Nanobody variants against a bacterial four helix bundle protein

Target, a bacterial four helix bundle protein: MVHSHEDLEVWKRAMDLVDSIYGITNQLPDSERFGLVSQMQRASVSVPANIAEGCGRESTKDLLRHLAIAQGSLSELRTLILITQRRNYVKKEVTTENLKLSETVARLLSGFRRSLRKKLSEG

Starting nanobody, numbered sequentially along the chain: EVQVVESGGGLVQPGGSLRLSCAASGFTLSFSVYAIAWYRQAPGNQHERVAIINGNDNTFYRDSVKGRFTISRDNAKNTGYLQMNSLKSEDTAVYYCATWSGLRRLKSAGRFYWGQGTQVTVSS

In silico complex, binder last:
């Protein structure tokens, strides 16, 4: 069958966020290549990558641990988006929409983690 | 679909000037939301970014063109410009205009839209 994480709404939205972040980082000056560009791209990729890795594990506890890492990477990314806004590197409409997308991913991650914690307590 | 057409290239002598235009169409959002960048590629080389202007009109330039090239935009005409002064033989390349936004509403938020390019040749 197809990989189970590829059917998850949280993974799909996280992949959308990666695309959007590359749109932001491509607008940054060359002086940020090894600063904000590198940090933002790494943090954004970490979100869906940890979701996928967690879903490839056999235990719910391992999945929850990877989802916690994904949530941490998402928090880092939100701060980095706010930094690009403060630096005025991109139009505020772009950063505002990306913060909204990151909130959607955060809510989906939280819901997924709650469902998994409930499953652990029942069994 | 977003389309981009570059124009204004040609043959000039060293020290000469050219003004490139980037006419864009097919946007579903205001052009002011999109970044505009100029890239160039000489035969056998990889693409390099020459200049970028974002939606806030902030500009960034490659060091080798800083002070000689000026990027600008006219949002009412959906057009970007690259004024190239004090041209050198090293500026010879095909120049491409690219545009993108980073907004999720687009099918691919990071997707570049660029045209076929316009040739700039600086030769004595």
């Amino acid at each position: 069958m197809v990989h189970s994480h590829e059917d998850l709404e949280v993974w799909k939205r996280a992949m959308d966020l990666v695309d959007s972040i590359y749109g932001i980082t491509n607008q940054l000056p060359d002086s940020e290549r090894f600063g904000l560009v590198s940090q933002m791209q790494r943090a954004s990729v970490s979100v869906p990558a940890n979701i996928a890795e967690g879903c490839g594990r056999e235990s719910t506890k391992d999945l929850l641990r990877h989802l916690a890492i994904a949530q941490g990477s998402l928090s880092e990314l939100r701060t980095l988006i706010l930094i690009t806004q403060r630096r005025n590197y991109v139009k505020k409409e772009v950063t505002t929409e990306n913060l909204k997308l990151s909130e959607t991913v955060a809510r989906l991650l939280s819901g997924f983690r709650r469902s998994l914690r409930k499953k652990l307590s029942e069994g | 679909e977003v389309q981009v057409v570059e124009s204004g290239g040609g043959l000039v002598q060293p020290g000469g000037s050219l003004r490139l235009s980037c006419a864009a169409s097919g946007f579903t959002l205001s052009f002011s939301v999109y970044a505009i960048a100029w890239y160039r590629q000489a035969p056998g080389n990889q693409h390099e970014r020459v200049a970028i202007i974002n939606g806030n009109d902030n500009t960034f330039y490659r060091d080798s063109v800083k002070g000689r090239f000026t990027i600008s935009r006219d949002n009412a005409k959906n057009t970007g410009y690259l004024q190239m002064n004090s041209l050198k033989s090293e500026d010879t390349a095909v120049y491409y205009c690219a545009t993108w936004s980073g907004l999720r509403r687009l099918k691919s938020a990071g997707r570049f839209y660029w045209g076929q390019g316009t040739q700039v040749t600086v030769s004595s």

All structures and binding outcomes described here are computed predictions, not measurements.

The first variant, p.Asn56Lys in CDR2, decreases predicted affinity. Asn56 hydrogen bonds to target Asn88 and the backbone of target Val90, which a long, charged lysine may be unable to do. The variant cannot be placed reliably, and the starting nanobody remains the parent sequence.

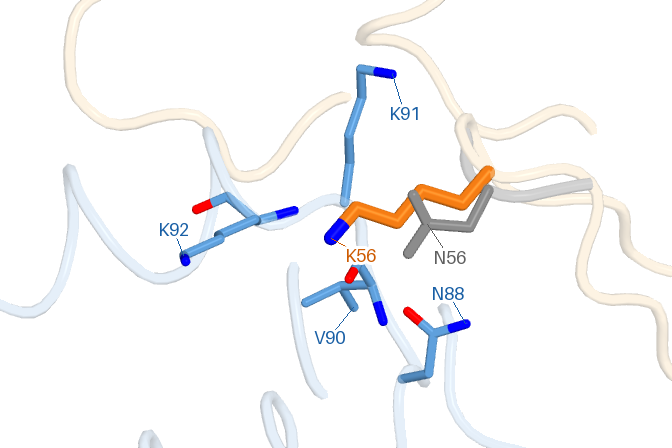
p.Asn56Lys overlaid on the parent pose near target Asn88 and Val90, with the old side chain gray, the new one orange and target residues blue. The close-ups each come from a single predicted structure, whose polar contacts are dashed; a bond that most other predictions lack is treated as absent in the text.

With p.Ile52Ser in CDR2, predicted affinity is about unchanged. Serine gives up the packing of Ile52 against target Gln27, and binder Arg49 loses its salt bridge to target Asp30. New hydrogen bonds from binder Asn54 and Asn56 may compensate. The parent sequence keeps isoleucine.

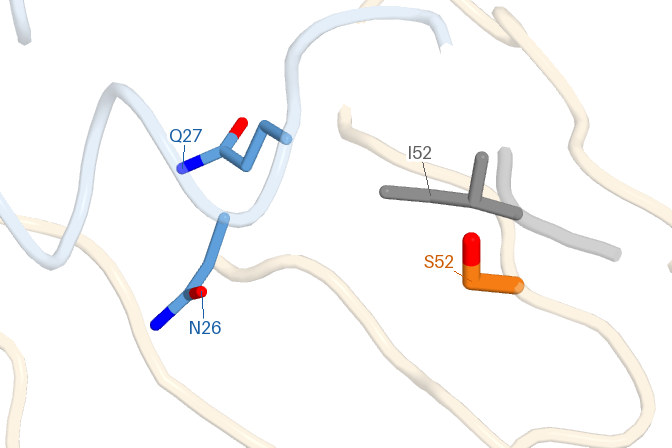
p.Ile52Ser beside target Asn26 and Gln27.

Combining p.Val33Ile/p.Gly55Glu/p.Gly102Arg, one mutation in each CDR, decreases predicted affinity. In the parent, Val33 and Gly55 graze target Lys91, while the Gly102 backbone hydrogen bonds to target Asn98. Arginine may not fit there, but the variant's binding mode is uncertain and no mutation can be singled out.

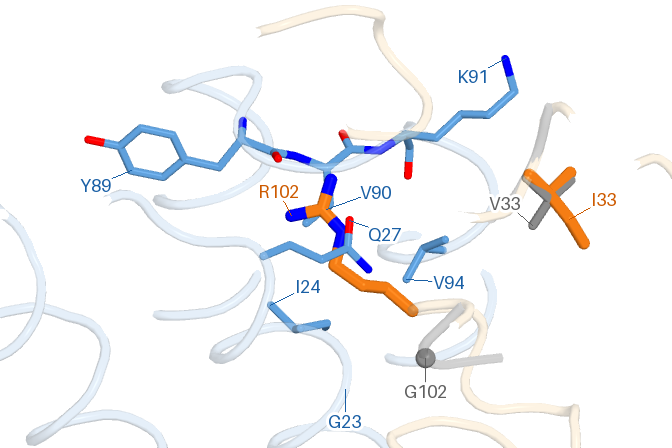
p.Gly102Arg and p.Val33Ile overlaid on the parent pose, with target Gln27, Lys91 and Val94.

For p.Arg104Tyr in CDR3, predicted affinity increases greatly. Arg104 rests against target Leu101 but brings its positive charge close to target Arg13. Tyrosine keeps the leucine contact and also meets target Asp16. Relief of charge repulsion is a likely explanation, and this variant becomes the parent sequence.

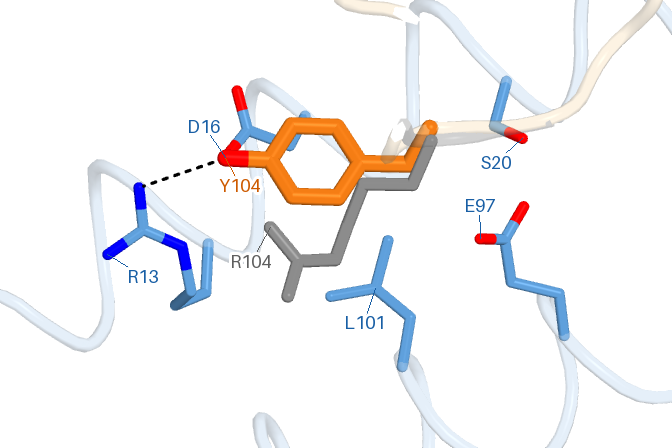
p.Arg104Tyr among target Arg13, Asp16 and Leu101.

Nearby in CDR3, p.Gly102Leu sharply decreases predicted affinity. The glycine backbone hydrogen bonds to target Ser20 and Asn98, a close approach that probably leaves little room for a bulky side chain. No dependable model of the complex emerges with leucine.

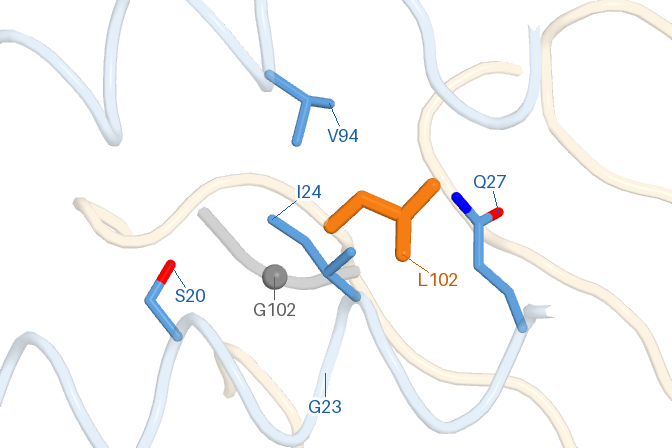
p.Gly102Leu with target Ser20, Gly23, Ile24 and Gln27.

The pair p.Phe60Tyr/p.Trp100Leu, in CDR2 and CDR3, increases predicted affinity. Tyr60 lies against target Pro29 and Tyr89 as phenylalanine does. Leu100 retains packing with target Asn26 and Gln27 but loses tryptophan's packing and hydrogen bond at target Gly23. Elsewhere, binder Asn54 gains contact with target Tyr89, and binder Asn56 bonds to the backbone of target Asn88. Neither mutation can be credited alone, and both enter the parent sequence.

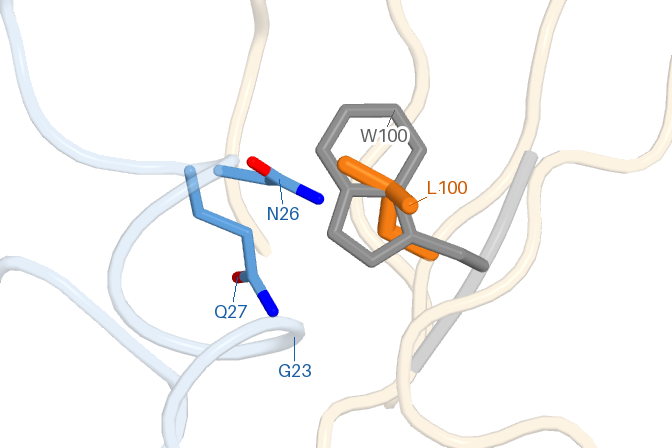
p.Trp100Leu beside target Gly23, Asn26 and Gln27.

With p.Val33Leu/p.Gly55Ile/p.Leu103Phe, spanning all three CDRs, predicted affinity decreases greatly. Leu33 finds no stable partner, and Ile55 packs against target Lys91 in place of glycine's backbone hydrogen bond. Phe103 adds target Glu93 to leucine's contacts, but binder Asn54 and Tyr60 both stop packing against target Tyr89. The added bulk may shift CDR2 out of position.

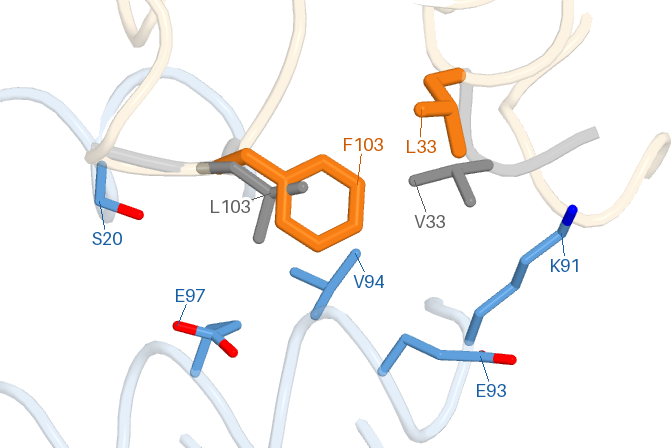
p.Leu103Phe and p.Val33Leu with target Lys91, Glu93, Val94 and Glu97.

The variant p.Val33Arg/p.Tyr60Ala shows a large decrease in predicted affinity. Alanine removes the ring that covers target Pro29 and Tyr89, and arginine introduces a positive charge near target Lys91. Either could be harmful, but there is no trustworthy structure to help distinguish them.

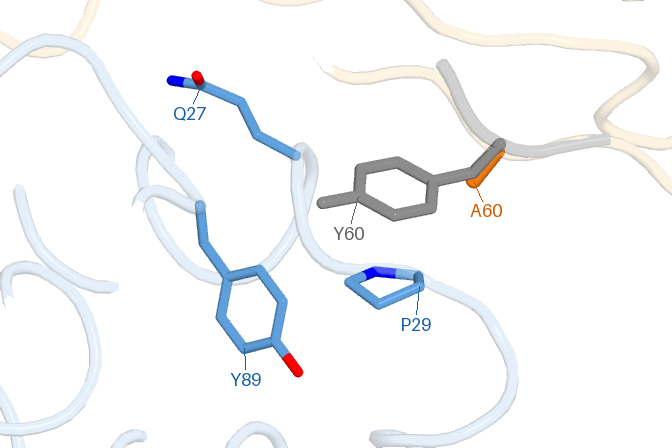
p.Tyr60Ala overlaid on the parent pose near target Pro29 and Tyr89.

In CDR2, p.Asn54His strongly decreases predicted affinity. Asn54 hydrogen bonds to the backbone of target Asn88 and Tyr89. The larger histidine ring probably cannot reproduce the geometry of that small amide, although the variant's own contacts remain unresolved.

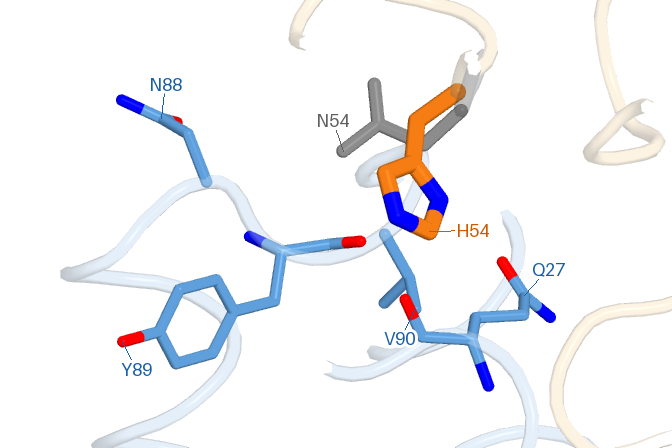
p.Asn54His overlaid on the parent pose near target Asn88, Tyr89 and Val90.

The CDR3 mutation p.Phe112Met leaves predicted affinity essentially level. Phenylalanine packs against target Asn26, whereas the flexible methionine only brushes it, suggesting that this contact contributes little. The mutation is not carried forward from this variant.

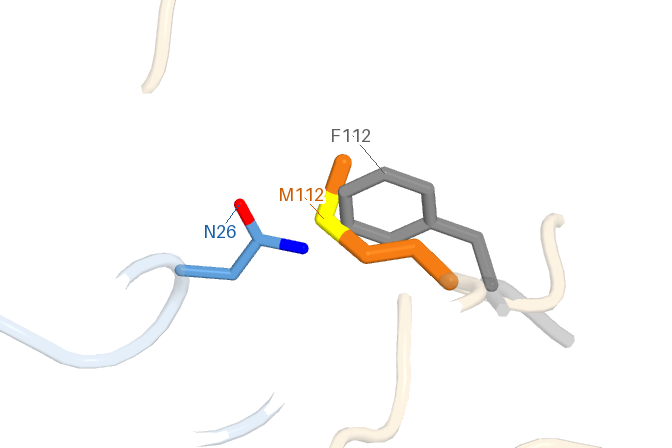
p.Phe112Met beside target Asn26.

Together, p.Ala35Val/p.Arg105Tyr, in CDR1 and CDR3, decrease predicted affinity. Valine keeps alanine's contact with target Gln27, but tyrosine replaces arginine's salt bridge to target Glu97 with a marginal contact. Binder Gly55 also loses its hydrogen bond to target Lys91. The missing charge pair is a plausible cost, though valine may contribute too.

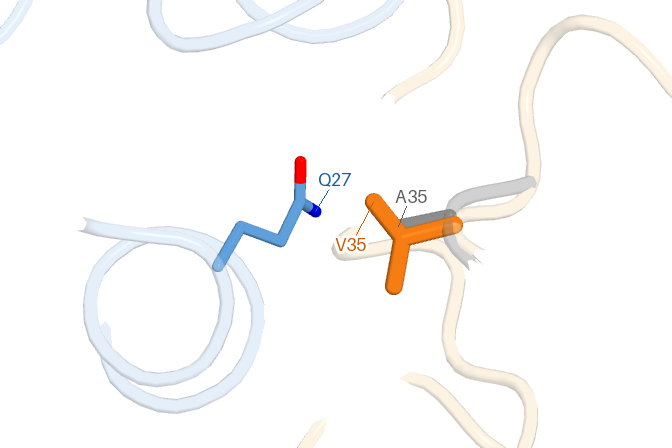
p.Ala35Val beside target Gln27.

For p.Gly55Ile/p.Ala109Ser/p.Phe112Pro, predicted affinity decreases steeply. Ser109 in CDR3 turns alanine's slight contacts into hydrogen bonds with the backbone of target Asp19 and Gly23, while Pro112 loses touch with target Asn26. Ile55 again trades a hydrogen bond for packing at target Lys91, and binder Asn54 and Asn56 lose their bonds to the backbone of target Asn88. The losses appear to outweigh the new bonds, without identifying a single cause.

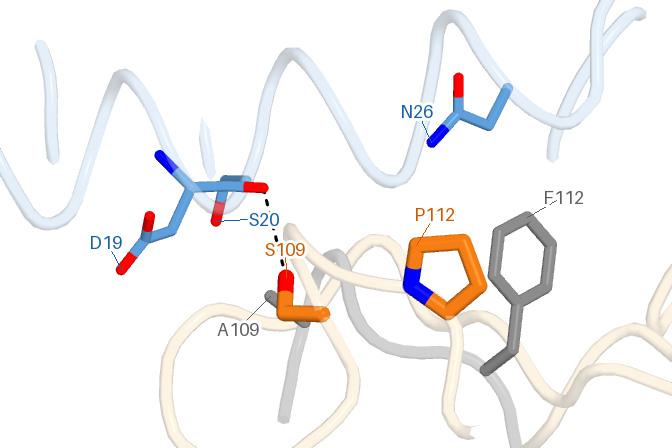
p.Ala109Ser and p.Phe112Pro with target Asp19, Ser20 and Asn26.

The combination p.Asp57Gly/p.Leu100Trp/p.Phe112Met increases predicted affinity. Trp100 recovers its packing and hydrogen bond at target Gly23, where the absence of a side chain can accommodate a broad ring. Met112 only skims target Asn26, and binder position 57 in CDR2 has no lasting contact before or after. Binder Asn54 exchanges some contacts with the target's loop for ones with target Gln27. Tryptophan may help, but it is not isolated here, and the earlier pair that removes it also improves the prediction. All three mutations join the parent sequence.

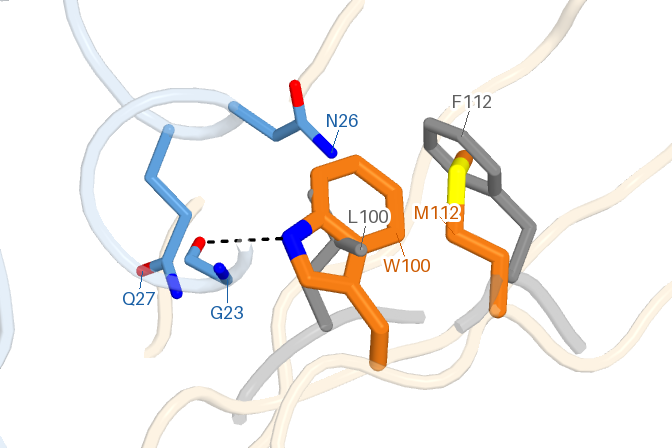
p.Leu100Trp and p.Phe112Met with target Gly23, Asn26 and Gln27.

With p.Ser101Met in CDR3, predicted affinity decreases. Serine lightly touches target Gly23, Gln27 and Val94, and methionine reaches only the first two, while binder Gly102 gains a backbone hydrogen bond to target Ser20. These small differences do not explain the result.

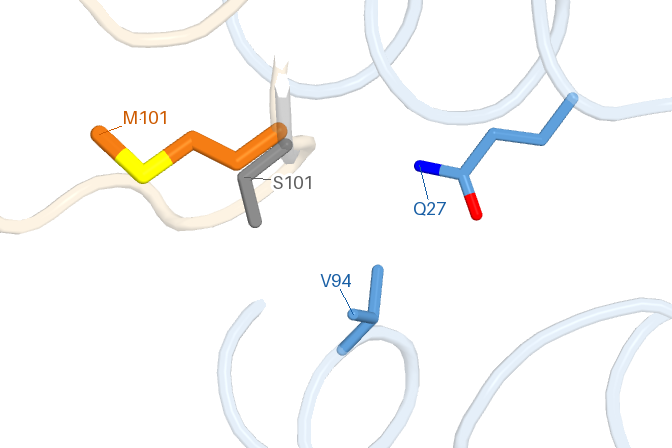
p.Ser101Met near target Gln27 and Val94.

Introducing p.Val33Arg/p.Tyr60Ile/p.Tyr104Gln greatly decreases predicted affinity. The parent residues pack against target Lys91, Pro29 and the Glu97 and Leu101 pair, respectively, but the variant has no reliably modelled orientation. Like the earlier Arg33 variant, it combines a positive charge near target Lys91 with loss of the ring at binder position 60, so these possible causes remain entangled with each other and with Gln104.

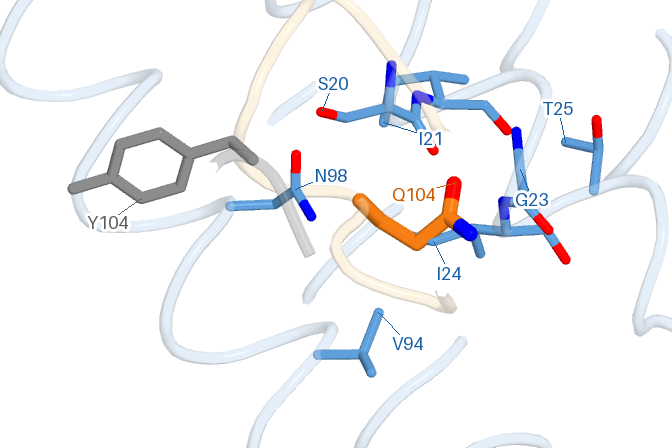
p.Tyr104Gln overlaid on the parent pose, with target Ser20, Ile24, Val94 and Asn98.

The single mutation p.Tyr104Ser increases predicted affinity. Tyrosine lies against target Glu97 and Leu101, whereas serine keeps the leucine contact and hydrogen bonds to the glutamate's backbone. A ring therefore seems unnecessary, consistent with the earlier gain here coming from removal of arginine's charge. The parent sequence takes Ser104.

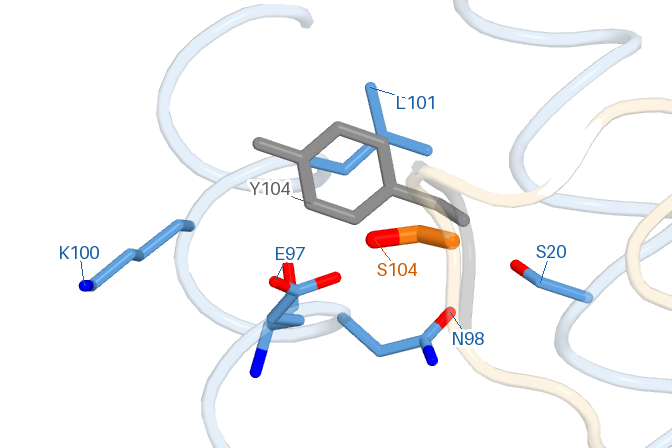
p.Tyr104Ser beside target Glu97, Asn98 and Leu101.

On its own, p.Ala35Val decreases predicted affinity. Both side chains contact target Gln27, but with valine, binder Asn56 loses its packing and hydrogen bond at target Val90. The branched side chain may nudge the surfaces apart, and could account for part of the earlier decrease alongside p.Arg105Tyr.

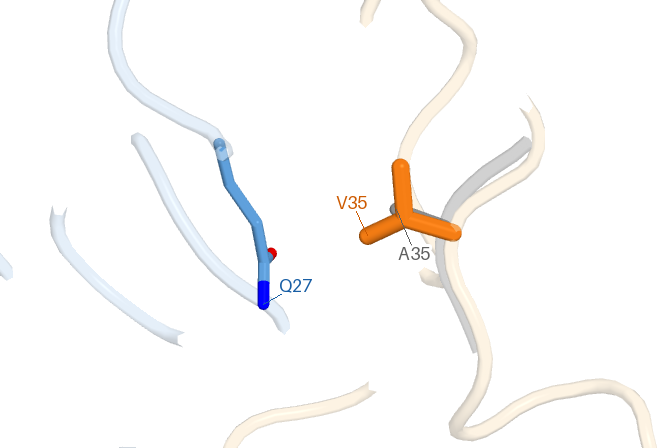
p.Ala35Val next to target Gln27.

In CDR3, p.Trp100Gly/p.Leu103Ile brings a decrease in predicted affinity. Isoleucine preserves leucine's packing with target Glu93, Val94 and Glu97. Glycine, however, gives up tryptophan's contacts with target Gly23 and Asn26 and scarcely reaches target Gln27. Loss of the ring is the likelier cause, although the mutations are not tested separately.

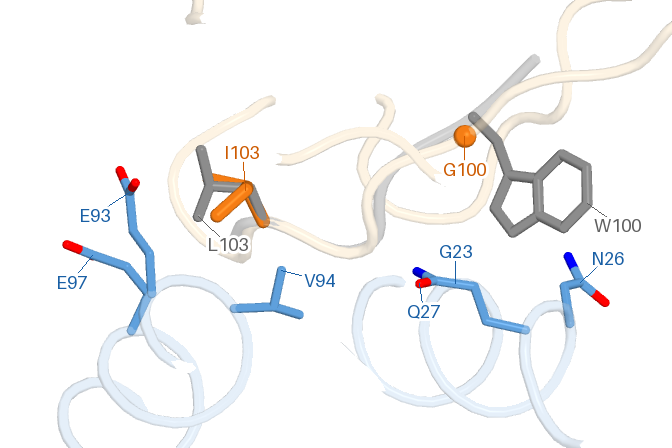
p.Leu103Ile and p.Trp100Gly with target Gly23, Asn26, Gln27, Glu93, Val94 and Glu97.

The best design overall is the parent sequence established by p.Tyr104Ser, which differs from the start by p.Asp57Gly/p.Phe60Tyr/p.Arg104Ser/p.Phe112Met. Its predicted affinity is far higher than that of the starting nanobody, and its interface is modelled with confidence.

Final sequence: EVQVVESGGGLVQPGGSLRLSCAASGFTLSFSVYAIAWYRQAPGNQHERVAIINGNGNTYYRDSVKGRFTISRDNAKNTGYLQMNSLKSEDTAVYYCATWSGLSRLKSAGRMYWGQGTQVTVSS

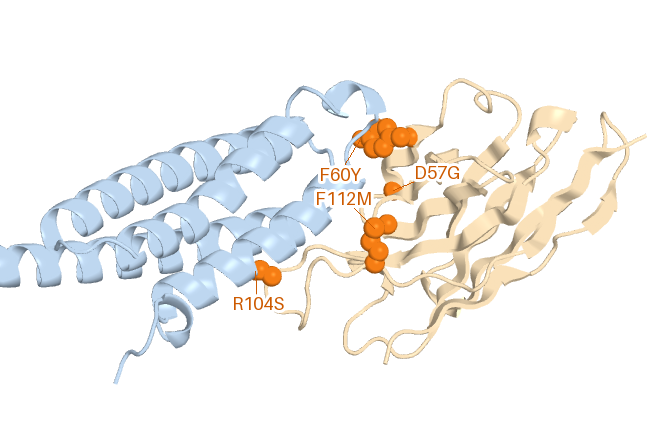
The whole final complex, with the target pale blue, the binder pale orange and side chains that differ from the start as orange spheres.

Along the target's helices, the predictions favor an uncharged residue at binder position 104, with serine preferred to tyrosine and arginine disfavored near target Arg13. They also favor small residues at binder Gly102 and Ala35. In the best model, binder Trp100 covers target Gly23, Asn26 and Gln27, although leucine also appears workable. Binder Leu103 supplies hydrophobic packing at target Val94, and binder Arg105 pairs its charge with target Glu93 and Glu97.

At the target's loops, the predictions favor the compact amides of binder Asn54 and Asn56, which bond to the backbone from target Asn88 to Val90. The best model also keeps an aromatic ring at binder position 60 against target Pro29, and a salt bridge from framework Arg49 of the binder to target Asp30. Binder positions 52 and 112 appear more forgiving, accepting serine and methionine respectively.

The clearest changes to avoid in the binder, according to these predictions, are added bulk at positions 35, 101 and 102, histidine at 54 and lysine at 56. Larger residues at 33 and 55 also accompany decreases in predicted affinity, but that evidence comes only from combined mutations.